The target is a predicted DNA-binding protein with a PD1-like DNA-binding motif, from Slackia heliotrinireducens.

Target sequence: MQYRREGDRILIRVDKDEEIVQTILDVCRKEAVRGGVFVGIGGCDWANVGSYVPEKGTFKDHEVAGVLEMVSLNGNVTEEDGELAVHAHVAFSSFEGDACTTVAGHLLSAHVCFTAEILLTVTGPIGKVLDPRAGIMVWDL

Starting nanobody, numbered sequentially rather than by an antibody scheme: QVQLVETGGGLVQPGGSLRLSCTASGFTFSDKGMTWYRQAPGKQRELVAVIFSETGKTNYTDSVRGRFTISRDNTKNMVYLQMNSLKPEDTAVYYCNVAGKNSWGQGTQVTVSS

This is the structural model for those sequences.
């Protein structure tokens, strides 16, 4: 991976065989980022996309594989119990002949087969707090 | 708190085999996809293999496909990496990880040299 910081903007290149979520976290640790938002595009060959299961409080994992265009990556970086966390949503598309399949959801992990290009906008720290009505952790603003 | 303990590394000759183990705690293991990463000296950490929780499907980076096999035992909260036909370029510290979590163990060193 390579990155360059320009004030509150960090340009990140994820290279072949690297993982997107962990690369974002690695850059955040190196740059002491405790809050931010990001967008990106890229090319992957397999990924783990999650669907939330409220009764378990966790995600069901789903394989997505092939030559995947990551047409959308967006998310945020927060701090939860002193640890950085990435919350990312993704859309992948692939073609078999002229047929396009799209899979979207919560990004758990993605294996880069070409490159991924990410802009991280740094904010001040973003904490999390339990919303008892929703039963999930929300931004502590 | 997620805890991950990798074992089974060592020194082996080219063409040899090793089996890595990872003991996981602090989460519901059977609900999570598990991954193996490796980091060679002076290089970035790379993703090696994944095993999905629901389907048990697996995937691998191209350089290890056909040589490495990831597996899991949900009754023991363990994930394994069977490494066959080892090459010098497989020399690295190997880490297991939980998909979507920012927690790392100390890793286990694998050294492939004559």
């Amino acid at each position: 991976m390579q990155y360059r910081r320009e004030g509150d903007r960090i340009l990140i290149r994820v290279d072949k065989d690297e993982e997107i979520v962990q690369t974002i976290l690695d850059v955040c640790r190196k740059e002491a980022v405790r809050g931010g938002v990001f967008v990106g595009i890229g090319g992957c060959d397999w990924a783990n996309v999650g669907s939330y299961v409220p009764e378990k409080g966790t995600f069901k994992d789903h394989e997505v594989a092939g030559v995947l265009e990551m047409v959308s990556l967006n998310g945020n970086v927060t701090e939860e119990d002193g640890e950085l966390a990435v919350h990312a949503h993704v859309a992948f598309s692939s073609f078999e002949g002229d047929a396009c399949t799209t899979v979207a959801g919560h990004l758990l992990s993605a294996h880069v087969c070409f490159t991924a290009e990410i802009l991280l906008t740094v904010t001040g720290p973003i904490g999390k707090v339990l919303d008892p009505r929703a039963g999930i952790m929300v931004w502590d603003l | 708190q997620v805890q991950l303990v990798e074992t089974g590394g060592g020194l082996v000759q080219p063409g040899g085999s090793l089996r890595l183990s990872c003991t996981a705690s602090g989460f519901t293991f059977s609900d999570k996809g598990m991954t193996w990463y490796r980091q060679a000296p002076g290089k970035q950490r790379e993703l090696v293999a994944v095993i999905f929780s629901e389907t048990g499907k697996t995937n691998y980076t191209d350089s290890v496909r056909g040589r490495f096999t990831i597996s899991r035992d949900n009754t023991k909260n363990m994930v394994y990496l069977q490494m066959n036909s080892l090459k010098p370029e497989d020399t690295a510290v190997y880490y297991c990880n939980v998909a979507g979590k920012n927690s790392w163990g100390q890793g286990t060193q694998v050294t492939v040299s004559s």

All structures and outcomes here come from computation, and none has been measured in the lab.

What does N102A do in the binder's CDR3? The asparagine rests against target L25 and hydrogen-bonds to target R29 and the backbone of L84. The variant ties with the starting design in the prediction and is not kept. Alanine still touches L25 and bonds to R29 through its backbone, so the amide seems dispensable.

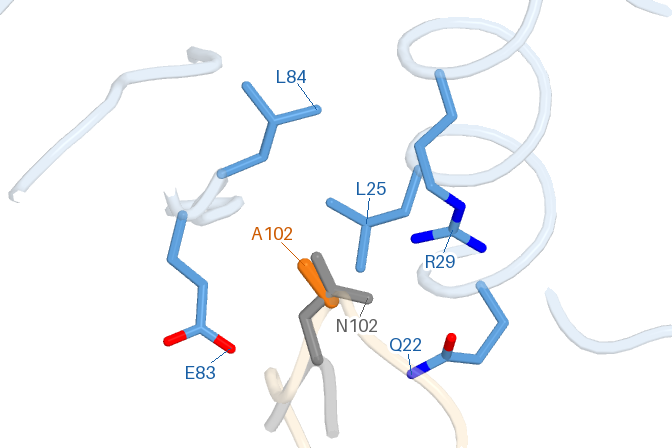
Binder edit N102A, with the old side chain in gray, the new one in orange, and target Q22, L25, R29, E83 and L84 in blue. Here and below, any dashes link polar atoms that lie close in one sampled model; the text goes by what most predictions agree on, which may be fewer bonds.

How do G33L, F52Y, N59H and N102S fare together? Besides N102's contacts, G33's backbone bonds to target D61, F52 lies across target A47, N48 and D61 to E63, and N59 leans on target W46. This variant falls far behind the start in the prediction. It cannot be reliably placed on the target, and no single edit can be blamed.

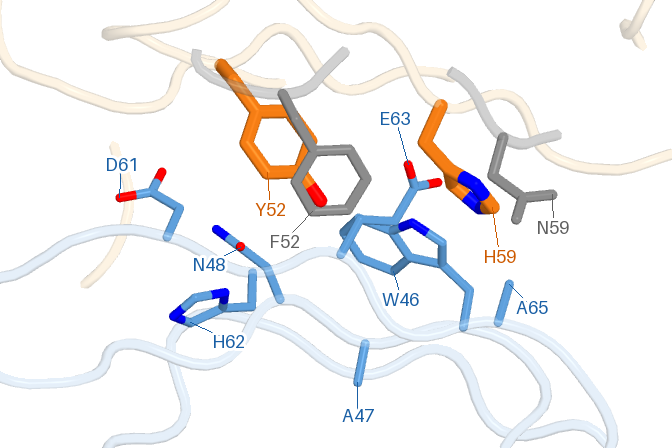
Binder edits F52Y and N59H, with target W46, A47, N48, D61, H62 and E63.

What about S53N in CDR2, where serine hydrogen-bonds to target D61 through both backbone and side chain? The edit is predicted to weaken binding. Asparagine touches D61 without those bonds, suggesting that the short hydroxyl fits a geometry the longer amide cannot.

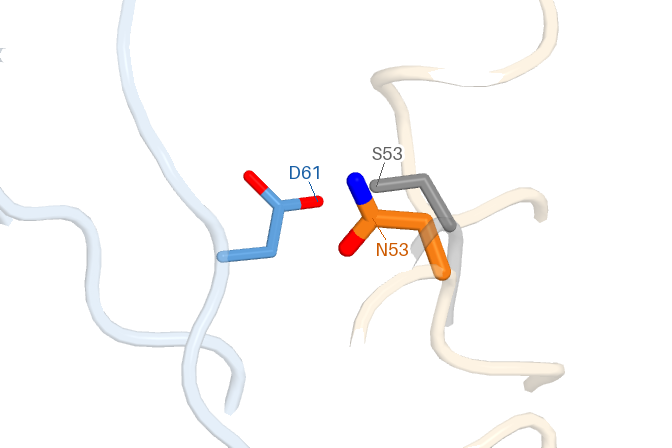
Binder edit S53N beside target D61.

Does it matter which positive residue sits at binder position 101? K101R replaces a CDR3 lysine whose backbone bonds to target Q22. It underperforms badly in silico. Arginine only grazes Q22, and although contacts appear elsewhere, including a salt bridge from binder D62 to target K16, its bulkier tip may unsettle the loop.

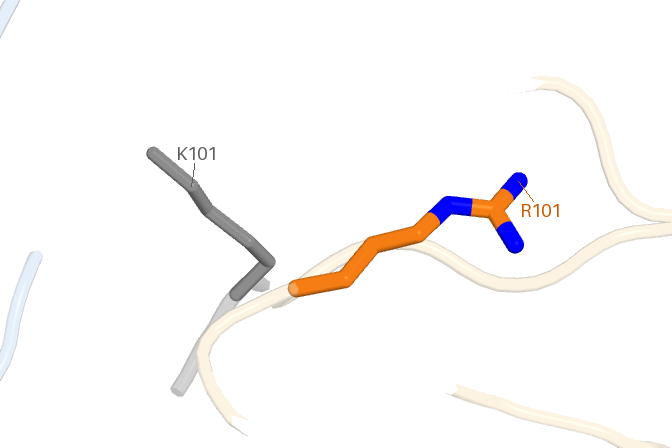
Binder edit K101R, with no target residue near enough to draw.

What happens with G33D, N97Q, A99F and N102H? G33 and N102 make the bonds already described, while in CDR3, N97 brushes target Q22 and A99 brushes target N48 and L108. The combination is predicted to weaken binding greatly. Every replacement is larger, so crowding is plausible, but the modelled placement is too uncertain to tell.

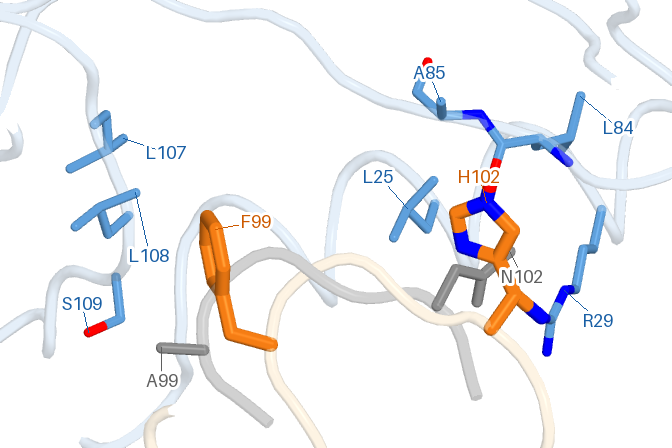
Binder edits N102H and A99F, with target L25, R29, L84, L108 and S109.

And the set D31E, T58P, N59D and N102D? Binder D31 forms a salt bridge with target K56, binder T58 skims target E63, and the asparagines meet target W46 and the patch around R29, respectively. This variant also trails the start by a wide margin in silico, with no dependable model of the complex to explain why.

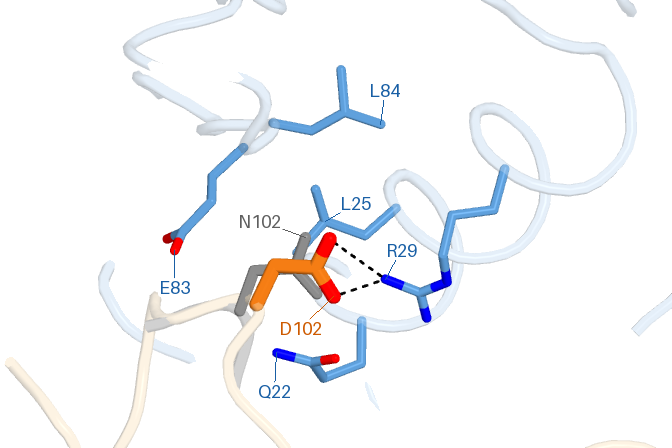
Binder edit N102D among target Q22, L25, R29, E83 and L84.

How does A99D perform, putting a charge where alanine makes only faint contact with target N48 and L108? It comes out ahead in the prediction and becomes the running best. Aspartate hydrogen-bonds to target N48 and S109 and settles against L108. Its carboxylate probably helps by engaging polar groups that a methyl cannot.

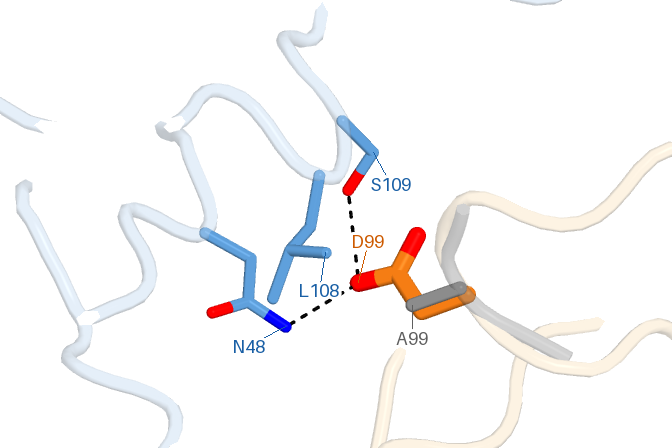
Binder edit A99D with target N48, L108 and S109.

What follows from K32Y in CDR1, where lysine hydrogen-bonds to target T58? The variant outperforms the running best in silico, so Y32 is carried forward with D99. Tyrosine keeps the T58 bond. Elsewhere, binder W104 gains a bond to target Q22, while binder G100 and K101 lose their backbone bonds. A ring may suit this spot, though these mixed changes do not clearly explain the gain.

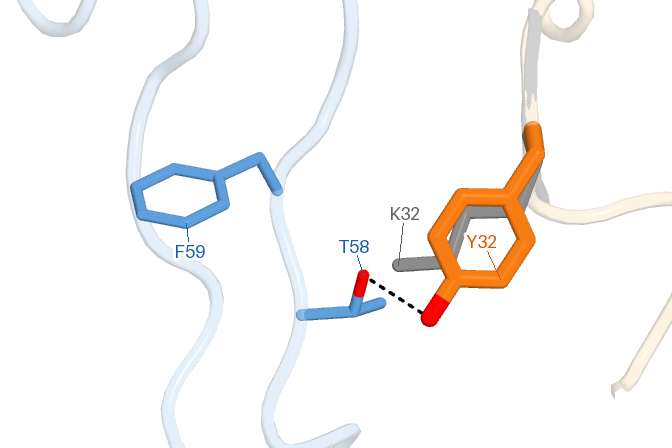
Binder edit K32Y near target T58 and F59.

What if N102L puts a hydrophobic side chain where asparagine touches target L25 and bonds to R29 and L84? It comes out behind in the prediction. Leucine contacts target L25 and A85 but makes neither bond, and binder R45 loses a salt bridge to target D26. Since alanine is tolerated, the likely problem is bulk that disturbs the link to R29.

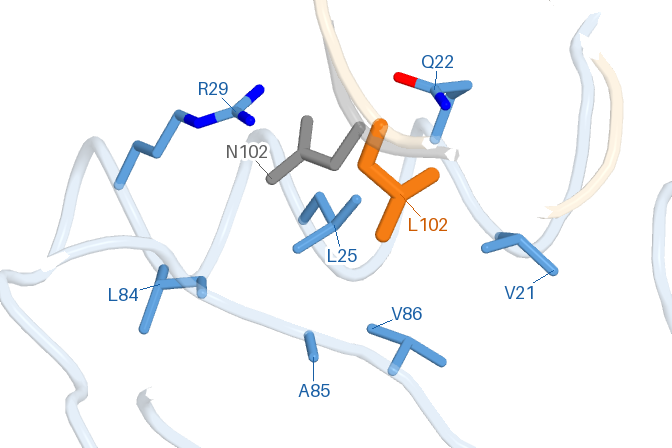
Binder edit N102L with target L25, R29, L84, A85 and their neighbors.

How does the target's W46 respond to V50T, an edit to the CDR2 valine resting against it? Predicted binding is about unchanged, and the running best stands. The similarly shaped threonine keeps the contact and adds a hydrogen bond to W46, which may only repay the cost of burying a hydroxyl.

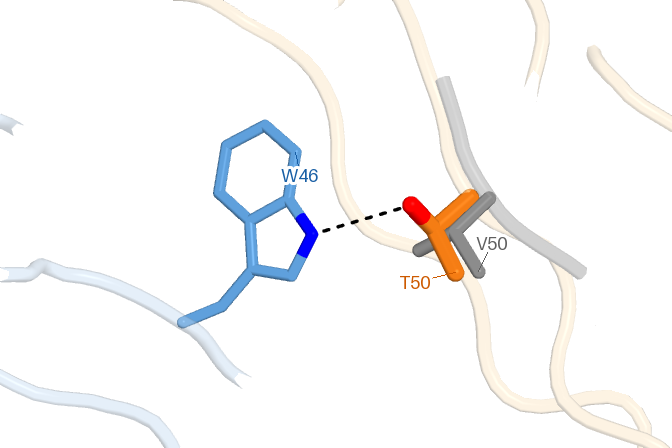
Binder edit V50T beside target W46.

What comes of shortening a CDR2 acid with E54D? Glutamate lies along target K60, and its backbone bonds to target D61. The variant finishes level in silico and is set aside. Aspartate forms a salt bridge with K60 but drops the backbone bond, apparently an even trade.

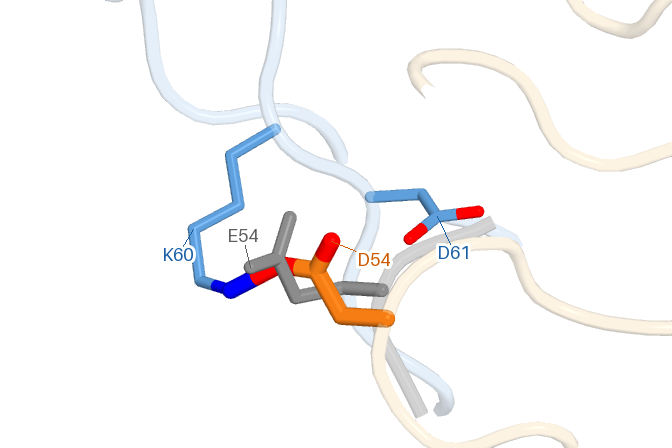
Binder edit E54D with target K60 and D61.

Where does N59T land? In the running best, this asparagine touches target W46 and hydrogen-bonds to target E63. The edit is predicted to weaken binding. Threonine preserves both interactions, and binder G100 and K101 even regain their backbone bonds, so the contacts leave this result unexplained.

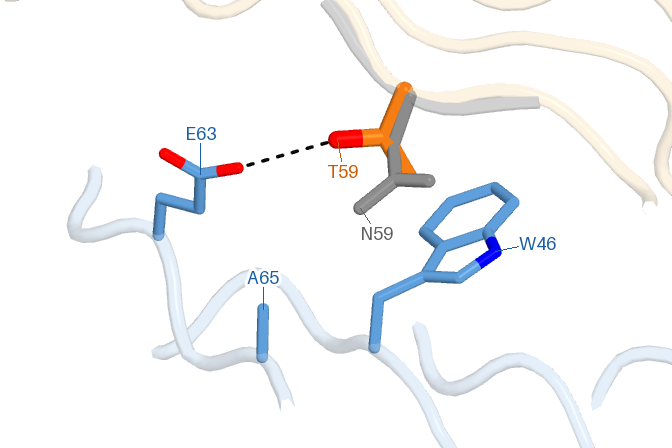
Binder edit N59T near target W46, E63 and A65.

What is the effect of G100L, at a CDR3 glycine that now only skims target L108? The variant underperforms the running best in silico. Leucine finds no lasting contact with the target. The loop may depend on glycine's small size or backbone freedom.

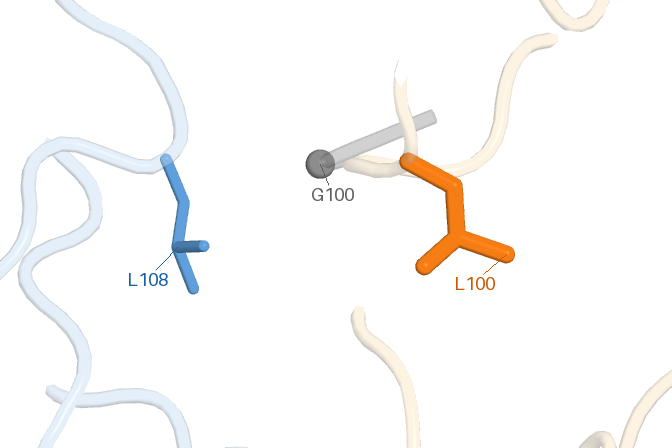
Binder edit G100L with target L108.

How do Y32W, V50T, K57S and N102A behave as a group? Y32 bonds to target T58, V50 touches target W46, K57 forms a salt bridge with target E63, and N102 retains its original contacts. The variant comes out ahead in the prediction and takes over as the running best.

W32 now rests against target F59, T50 bonds to W46, S57 bonds to E63, and A102 holds on to L25 and R29. Binder N97 also gains a bond to target Q22, and binder D62 no longer sits close to the like-charged target D45. V50T and N102A are each neutral alone, which hints at the other edits or a joint effect, but no variant isolates the cause.

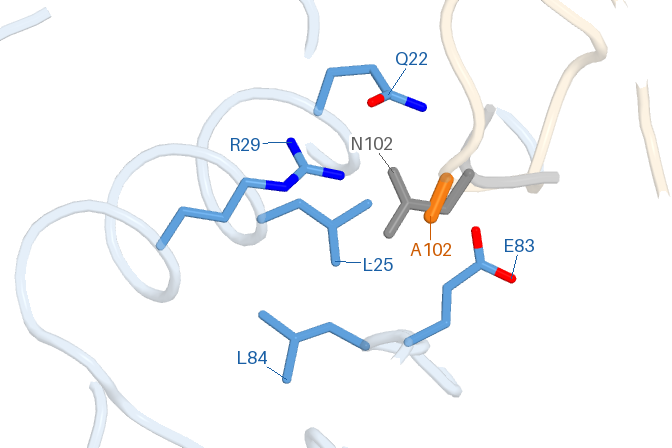
Binder edit N102A from this set, with target Q22, L25, R29, E83 and L84.

What does removing a CDR1 charge with D31N do, given aspartate's salt bridge to target K56? The prediction hardly moves, and D31 stays. Asparagine leans on target T58 instead, so the salt bridge appears to be replaceable.

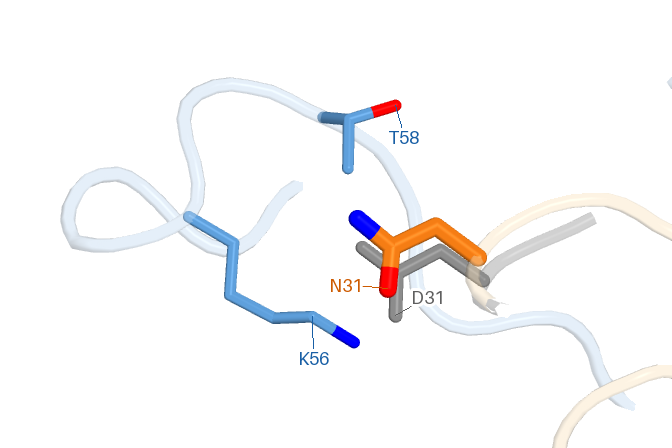
Binder edit D31N with target K56 and T58.

The best design overall carries K32W, V50T, K57S, A99D and N102A. It far outperforms the starting nanobody in silico, and its interface is modelled with confidence.

Final sequence: QVQLVETGGGLVQPGGSLRLSCTASGFTFSDWGMTWYRQAPGKQRELVATIFSETGSTNYTDSVRGRFTISRDNTKNMVYLQMNSLKPEDTAVYYCNVDGKASWGQGTQVTVSS

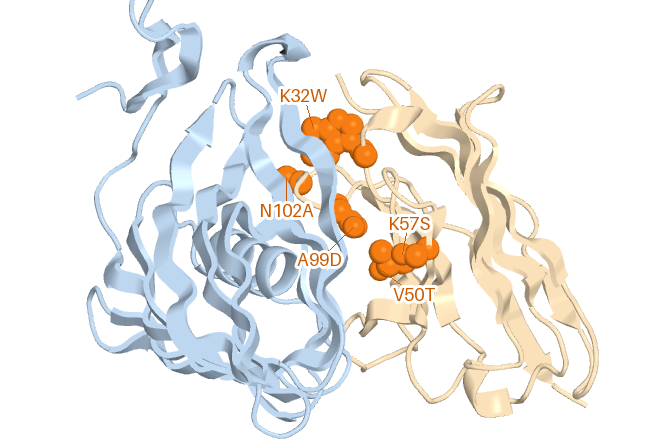
The whole final complex, with the target in pale blue, the binder in pale orange, and side chains that differ from the start as orange spheres.

So what does this target want from a binder? The predictions most clearly favor aspartate at binder position 99, bonding to target N48 and S109, and an aromatic residue at 32, beside target T58 and F59. In CDR2, they prefer serine to asparagine at 53, facing target D61, and asparagine to threonine at 59. Binder F52 and framework residues Y37, L47 and W104 supply much of the modelled packing, though none is edited alone.

There is some latitude: aspartate or asparagine at binder position 31, valine or threonine at 50, either acid at 54, and asparagine or alanine at 102. Serine at 57 is supported only as part of a group. The predictions argue against extra bulk in the CDR3 stretch from 100 to 102, specifically leucine at either end and, most strongly, arginine at 101.